A tryptophan sits among valines and charged residues on a mostly helical face of the target, a DUF4272 domain-containing protein from Pseudomonadota. A 66-residue minibinder meets this face with its second and third helices. Structures come from a prediction model and effects from comparing the modelled interfaces, so nothing here is measured.

Target sequence: MLNRSKEEVALRALCLLVVAAKGEGLEEDVVERVLKSYELQPHLTPKELAFVLDNSPSQHDRVQFIWRYEAASTLLWALGFVAQLGKPVRMCDVKFAVATMTERTTSQFIEDSELRPIADILDQADLIYRYHWAVRSARLQGQQIPAALNPDVTEERHYALNWLIGYLEQAWDDVSTDT

Starting binder, the first running best: MLTFEEFKKELEEAAGNAKISEEELREKYEVYVDLAEESGGRDAERILEFFKHRVSSMEFVKKSLQ

The predicted pose of the binder on its target:
Amino acid sequence: MLNRSKEEVALRALCLLVVAAKGEGLEEDVVERVLKSYELQPHLTPKELAFVLDNSPSQHDRVQFIWRYEAASTLLWALGFVAQLGKPVRMCDVKFAVATMTERTTSQFIEDSELRPIADILDQADLIYRYHWAVRSARLQGQQIPAALNPDVTEERHYALNWLIGYLEQAWDDVSTDT
Amino acid sequence: MLTFEEFKKELEEAAGNAKISEEELREKYEVYVDLAEESGGRDAERILEFFKHRVSSMEFVKKSLQ
Repeated sequence: MLNRSKEEVALRALCLLVVAAKGEGLEEDVVERVLKSYELQPHLTPKELAFVLDNSPSQHDRVQFIWRYEAASTLLWALGFVAQLGKPVRMCDVKFAVATMTERTTSQFIEDSELRPIADILDQADLIYRYHWAVRSARLQGQQIPAALNPDVTEERHYALNWLIGYLEQAWDDVSTDT
Repeated sequence: MLTFEEFKKELEEAAGNAKISEEELREKYEVYVDLAEESGGRDAERILEFFKHRVSSMEFVKKSLQ
């Protein structure tokens, strides 16, 4: 059984979308309004809160949080909004992810979500672990990454799925994907 | 590795009708160069695709969240 409720997973996905949008350059007053409107402030992690409060984030931090669109899309798959994950070779459909959020209030988003069966989630977690291992192994050996895998998509999906399944019972900011 | 003018052209094409300021293009270019150089140029095309992907939906995202 997953330890995480659909409410927790849905709120986590919404937080990720907002911090990714800030990474892209969404204005601070708009970020504040969205967090307030969706009631997300209590659900931000310490690192996410620090980023939201940073009026001049570094380009490194911005890029790091932009990649959270991939983690969010993975959770949207788990919640039934995204039909398939596919191979981790392409970046997600950010327009679809954002539209899925903005077409709804927070309560409607939670209500419309339905966590996939744990067997399906565990299958994807096992699959992404193998893909990430292949990426990491190729990098350590100085070889080309196989099968056109995108290393950032792979890493973000692995991160999200490890959090979702409660791997080592880690909080979002502390998730490890050591392969 | 693209020059700034080549990079700007790629991003403006991917952005379509959305406008990107010169300042924002310069900031993105600096990150592109830094990341591409870290890989010895090996990852330059993938990093370009990341920025193109982001600018292609940027206006929609901003409008949707306003």

What do F50→L, R54→S and F60→V do in the binder's third helix? F50 touches the target's V63, I66, W67 and M91; R54 pairs with its E24 and meets I66, Y69 and V94; F60 rests on its K95. Predicted binding is about the same, so the start stays. L50 loses only M91, S54 hydrogen-bonds to E24 and V60 keeps K95, which may suffice.

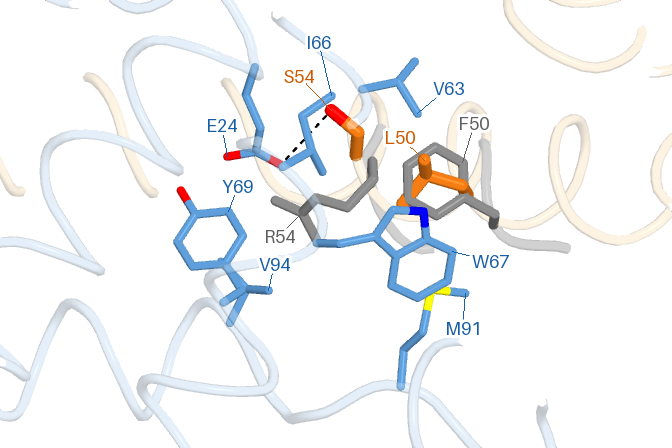
F50→L and R54→S near target E24, I66 and W67, with old side chains gray, new ones orange and target residues blue. Each close-up shows one of several predicted models, with close polar atoms joined by dashes; the text counts only contacts that most of the models share.

How do the third-helix substitutions D43→L, K62→I and S64→I fare? The old residues only graze the target: D43 at R139, K62 at G25 and L26, S64 at V98 and T102. Predicted binding is much weaker, and the mutant is dropped. L43 reaches target H60, I62 meets L26, and I64 meets V98, A99 and T102, but the binder shifts, perhaps to accommodate them.

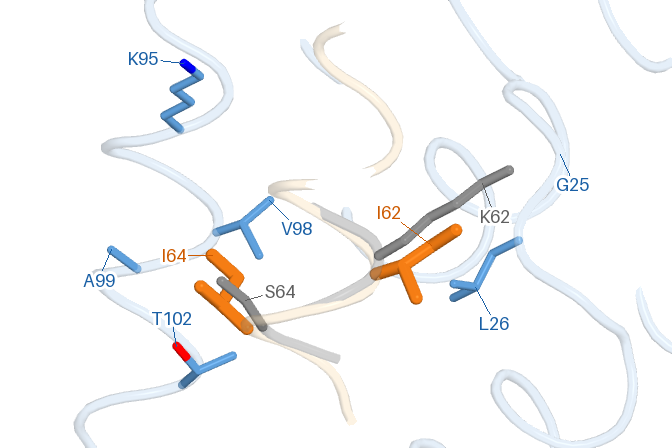
S64→I and K62→I near target L26, V98 and T102.

What about R46→I with L65→P, at opposite ends of that helix? R46 touches target P151, and L65 lies against target L26, V34, M101 and T102. This is a far poorer predicted binder and is discarded. It cannot be placed reliably, so its contacts are unknown. Proline may distort the helix end, though R46→I could also contribute.

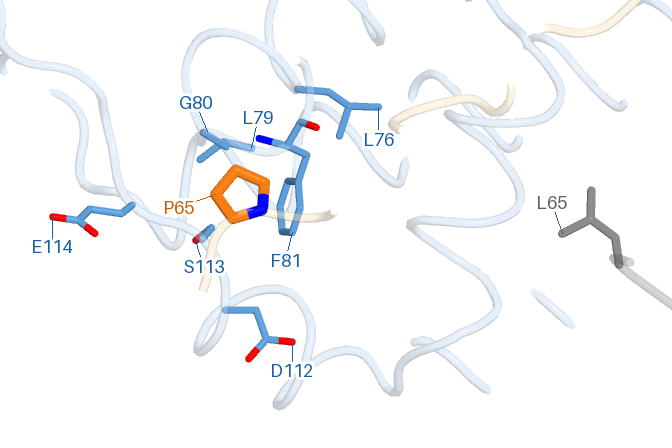
L65→P laid onto the earlier design's pose, with target L76, F81 and D112.

What does H53→V do midway along the helix? H53 touches target M91 and hydrogen-bonds to the backbone of target C92. Predicted binding is stronger, making this the running best. V53 keeps M91 but loses the hydrogen bond, so the contacts do not explain the gain.

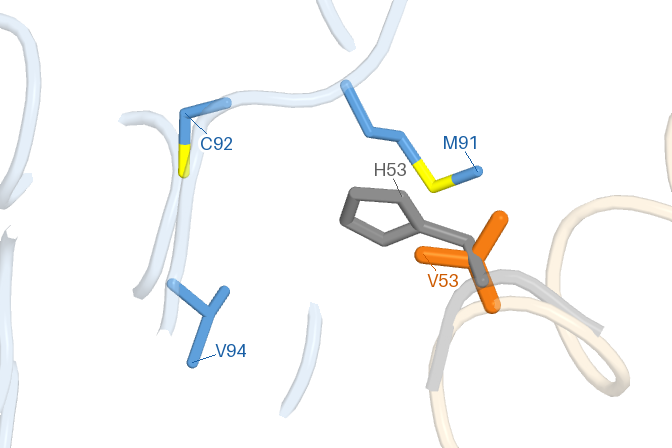
H53→V beside target M91, C92 and V94.

What follows from N17→K in a loop, with S64→A and L65→F at the helix end? N17 has no steady partner, S64 skims target V98 and T102, and L65 now touches target L26, V34 and V98. The mutant is a better predicted binder, and all three substitutions carry forward. F65 adds target A21, M101 and T102, plus a backbone hydrogen bond to R33. Fuller hydrophobic packing may help, but no substitution is isolated.

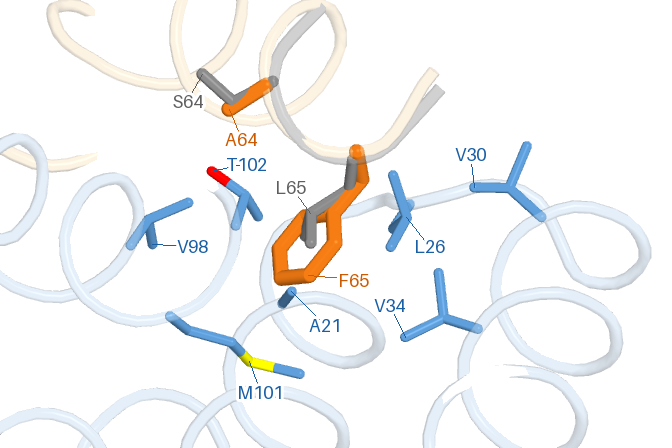
L65→F and S64→A near target A21, L26, V34 and M101.

How does the middle of the helix take V53→W and S57→H? V53 touches target M91, while S57 hydrogen-bonds to target E24 and meets K95. Predicted binding grows stronger, and both join the running best. W53 spans target Y69, M91 and V94 and hydrogen-bonds to the C92 backbone; H57 keeps serine's partners and adds V94. The rings probably cover this surface more fully.

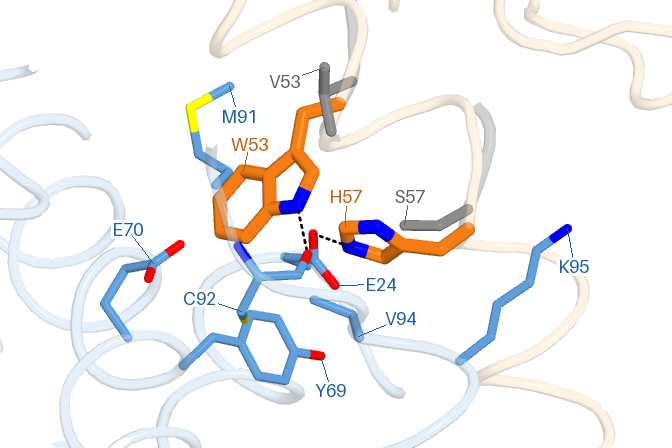
S57→H and V53→W near target E24, Y69, M91 and C92.

What happens with F65→Q? F65 sits among the target's A21, L26, V34, V98, M101 and T102. Predicted binding becomes far weaker, so phenylalanine stays. Q65 retains just L26 and V34, and its polar amide likely suits this greasy patch poorly.

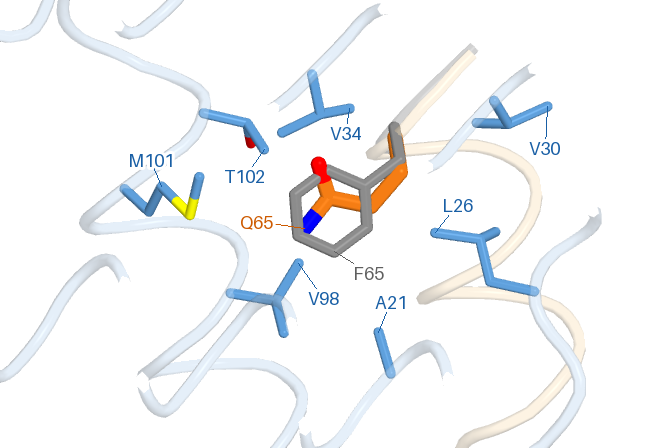
F65→Q among target L26, V34, V98 and M101.

What comes of F50→I, S56→N and A64→I along the third helix? F50 contacts target V63, I66 and W67, S56 brushes K95, and A64 meets T102. A much poorer predicted binder results and is set aside. I50 trades V63 and I66 for M91, N56 makes a backbone hydrogen bond with K95, and I64 adds A99. Branched isoleucine may fit badly at either position, though the effects cannot be separated.

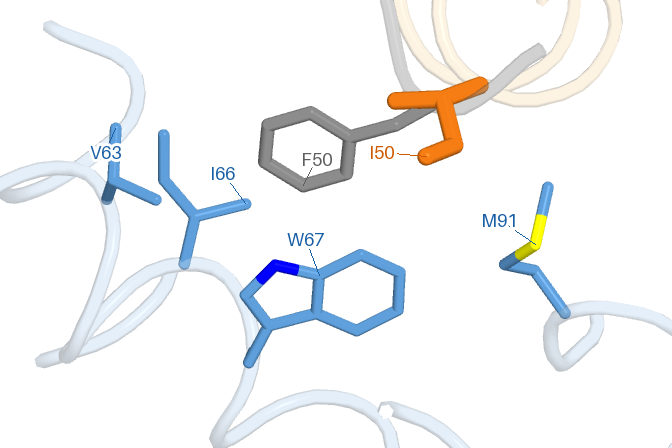
F50→I beside target V63, I66, W67 and M91.

Does S56→G matter? S56 makes only glancing contact with target K95. Predicted binding is essentially unchanged, and serine stays. Glycine is similarly aloof, suggesting that this side chain contributes little.

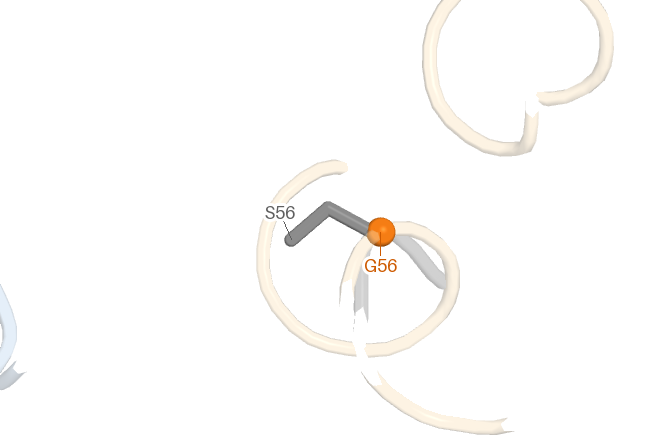
S56→G, with no target residue close enough to draw.

What does a hydroxyl do in F60→Y? F60 lies on target K95 and A99. Predicted binding holds level, leaving the running best in place. Y60 keeps only K95, so the A99 contact seems dispensable.

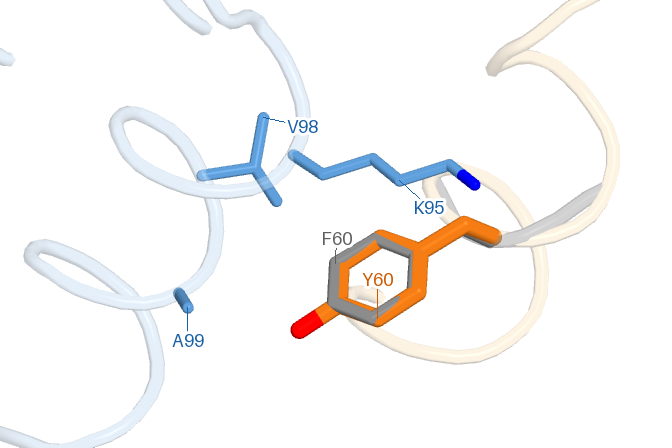
F60→Y near target K95, V98 and A99.

How is a charge received in A64→E? A64 touches target T102. The mutant is a comparable predicted binder and is not adopted. E64 meets target V98 and hydrogen-bonds to T102, possibly offsetting the cost of drawing a carboxylate out of water.

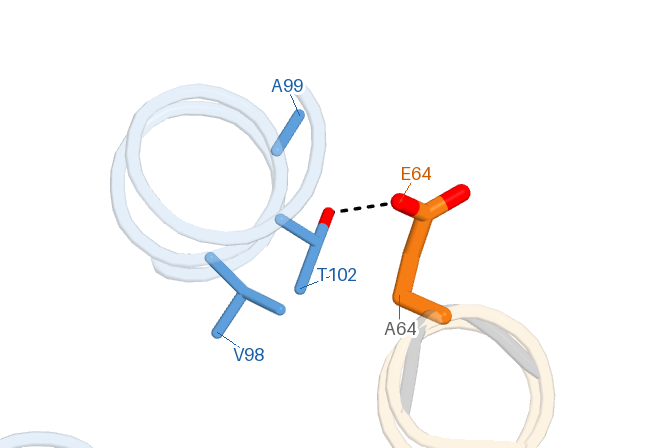
A64→E near target V98, A99 and T102.

What about V31→F in the second helix together with F60→L? V31 touches target Q59, and F60 covers target K95 and A99. Predicted binding is weaker, so neither is kept. F31 adds target H60 and V63, but L60 loses A99 and binder H57 loses K95. The bulkier F31 may alter how the helices sit.

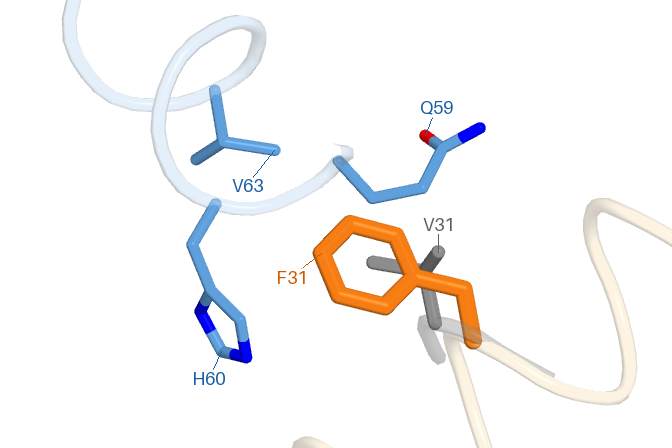
V31→F beside target Q59, H60 and V63.

How do E27→Y in the second helix and V61→M in the third fare? E27 hydrogen-bonds to target Q59 and forms a salt bridge with R62; V61 grazes target A21, E24, Y69, V94 and V98. The pair gives a poorer predicted binder and is dropped. Y27 keeps Q59 and M61 settles on V98, but the salt bridge goes, as does binder M58's contact with target E24. Either loss could matter.

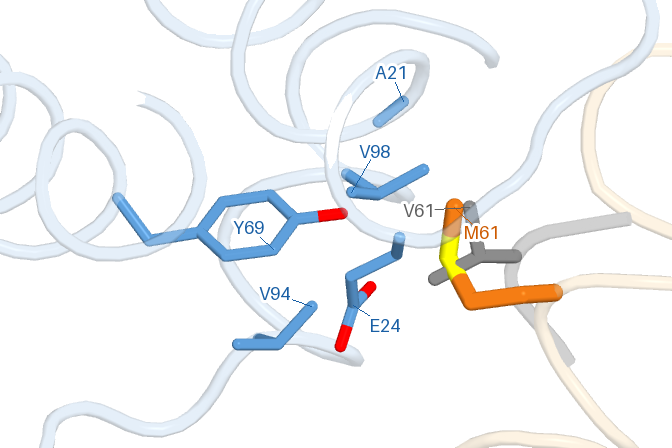
V61→M near target A21, E24 and V98.

What does W53→F change? W53 lies across target Y69, M91 and V94 and hydrogen-bonds to the C92 backbone. Predicted binding weakens, and tryptophan remains. F53 keeps M91 and V94 but loses Y69 and the hydrogen bond, probably because its ring is smaller and has no NH donor.

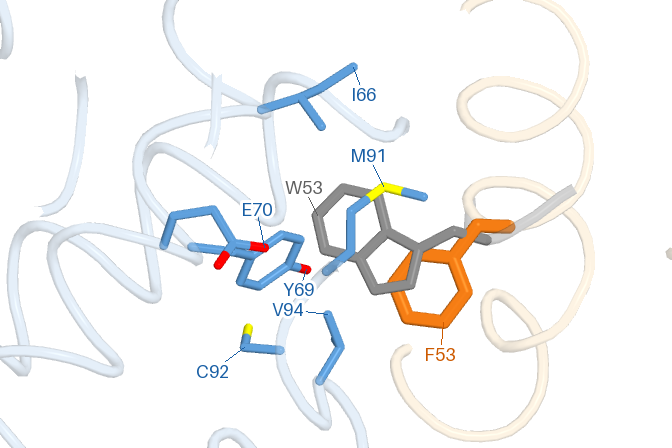
W53→F beside target Y69, M91, C92 and V94.

What if S56→G accompanies F65→Y? S56 skims target K95, and F65 occupies the patch around target L26, V34 and M101. Predicted binding hardly moves, and the running best stands. Y65 keeps all of phenylalanine's partners and adds a backbone hydrogen bond to target R33, so either ring apparently fits.

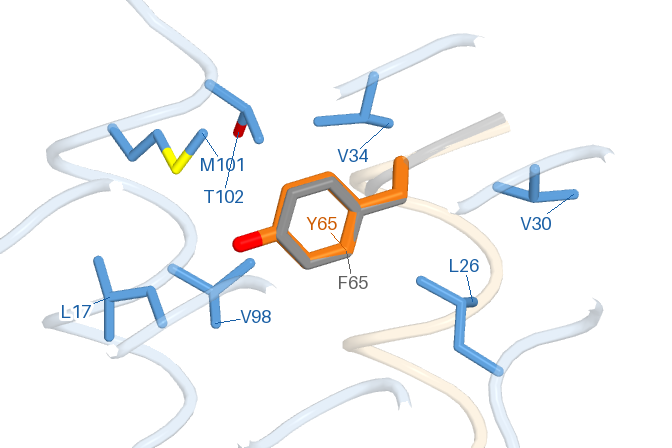
F65→Y among target L26, V34, V98 and M101.

How does the third helix respond to H57→V, F60→M and A64→P? H57 engages target E24, V94 and K95, F60 touches K95 and A99, and A64 meets T102. Predicted binding is much weaker, and none carries forward. V57 and M60 scarcely reach the target, while P64 touches V98 and T102. Lost packing and a helix strained by proline are both plausible causes.

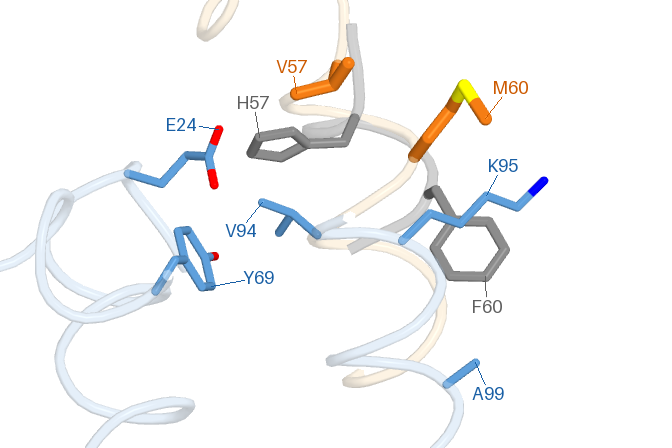
H57→V and F60→M near target E24, V94 and K95.

What do H57→N and F65→L do together? H57 hydrogen-bonds to target E24 and touches V94 and K95, while F65 fills its hydrophobic patch. The mutant is a similar predicted binder, so the running best stays. N57 keeps only V94 and L65 loses only target A21, while binder K28 gains a salt bridge with target E24. That may compensate, or neither ring may be essential.

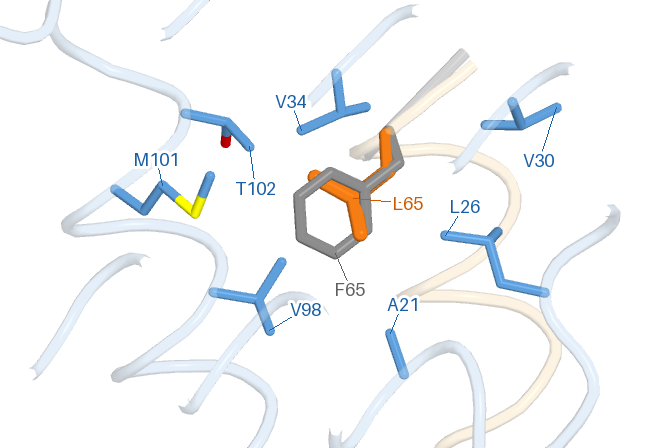
F65→L among target A21, L26, V34 and M101.

The best design overall carries N17→K, H53→W, S57→H, S64→A and L65→F. It is a far better predicted binder than the start, with a confidently modelled interface.

Final sequence: MLTFEEFKKELEEAAGKAKISEEELREKYEVYVDLAEESGGRDAERILEFFKWRVSHMEFVKKAFQ

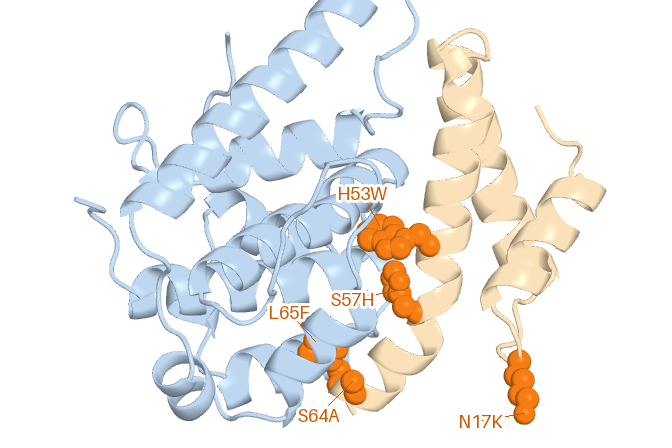
The final complex, with the target pale blue, the binder pale orange and side chains that differ from the start as orange spheres.

The predictions favor a third helix anchored at binder positions 53 and 65. At 53 they prefer tryptophan, which reaches target Y69, M91, V94 and the C92 backbone. At 65 they favor a large hydrophobic side chain against target L26, V34, V98 and M101: phenylalanine, though mutants carrying tyrosine or leucine do about as well. Supporting contacts come from F50 on target V63, I66 and W67, a polar residue at 57 near target E24, and E27 beside target Q59 and R62. Positions 56, 60 and 64 tolerate glycine, tyrosine and glutamate, respectively.

The predictions disfavor glutamine at 65 and phenylalanine in place of W53. Less certainly, since these come with other substitutions, they disfavor proline at 64 or 65, isoleucine at 50 or 64, and aromatic rings at 27 or 31.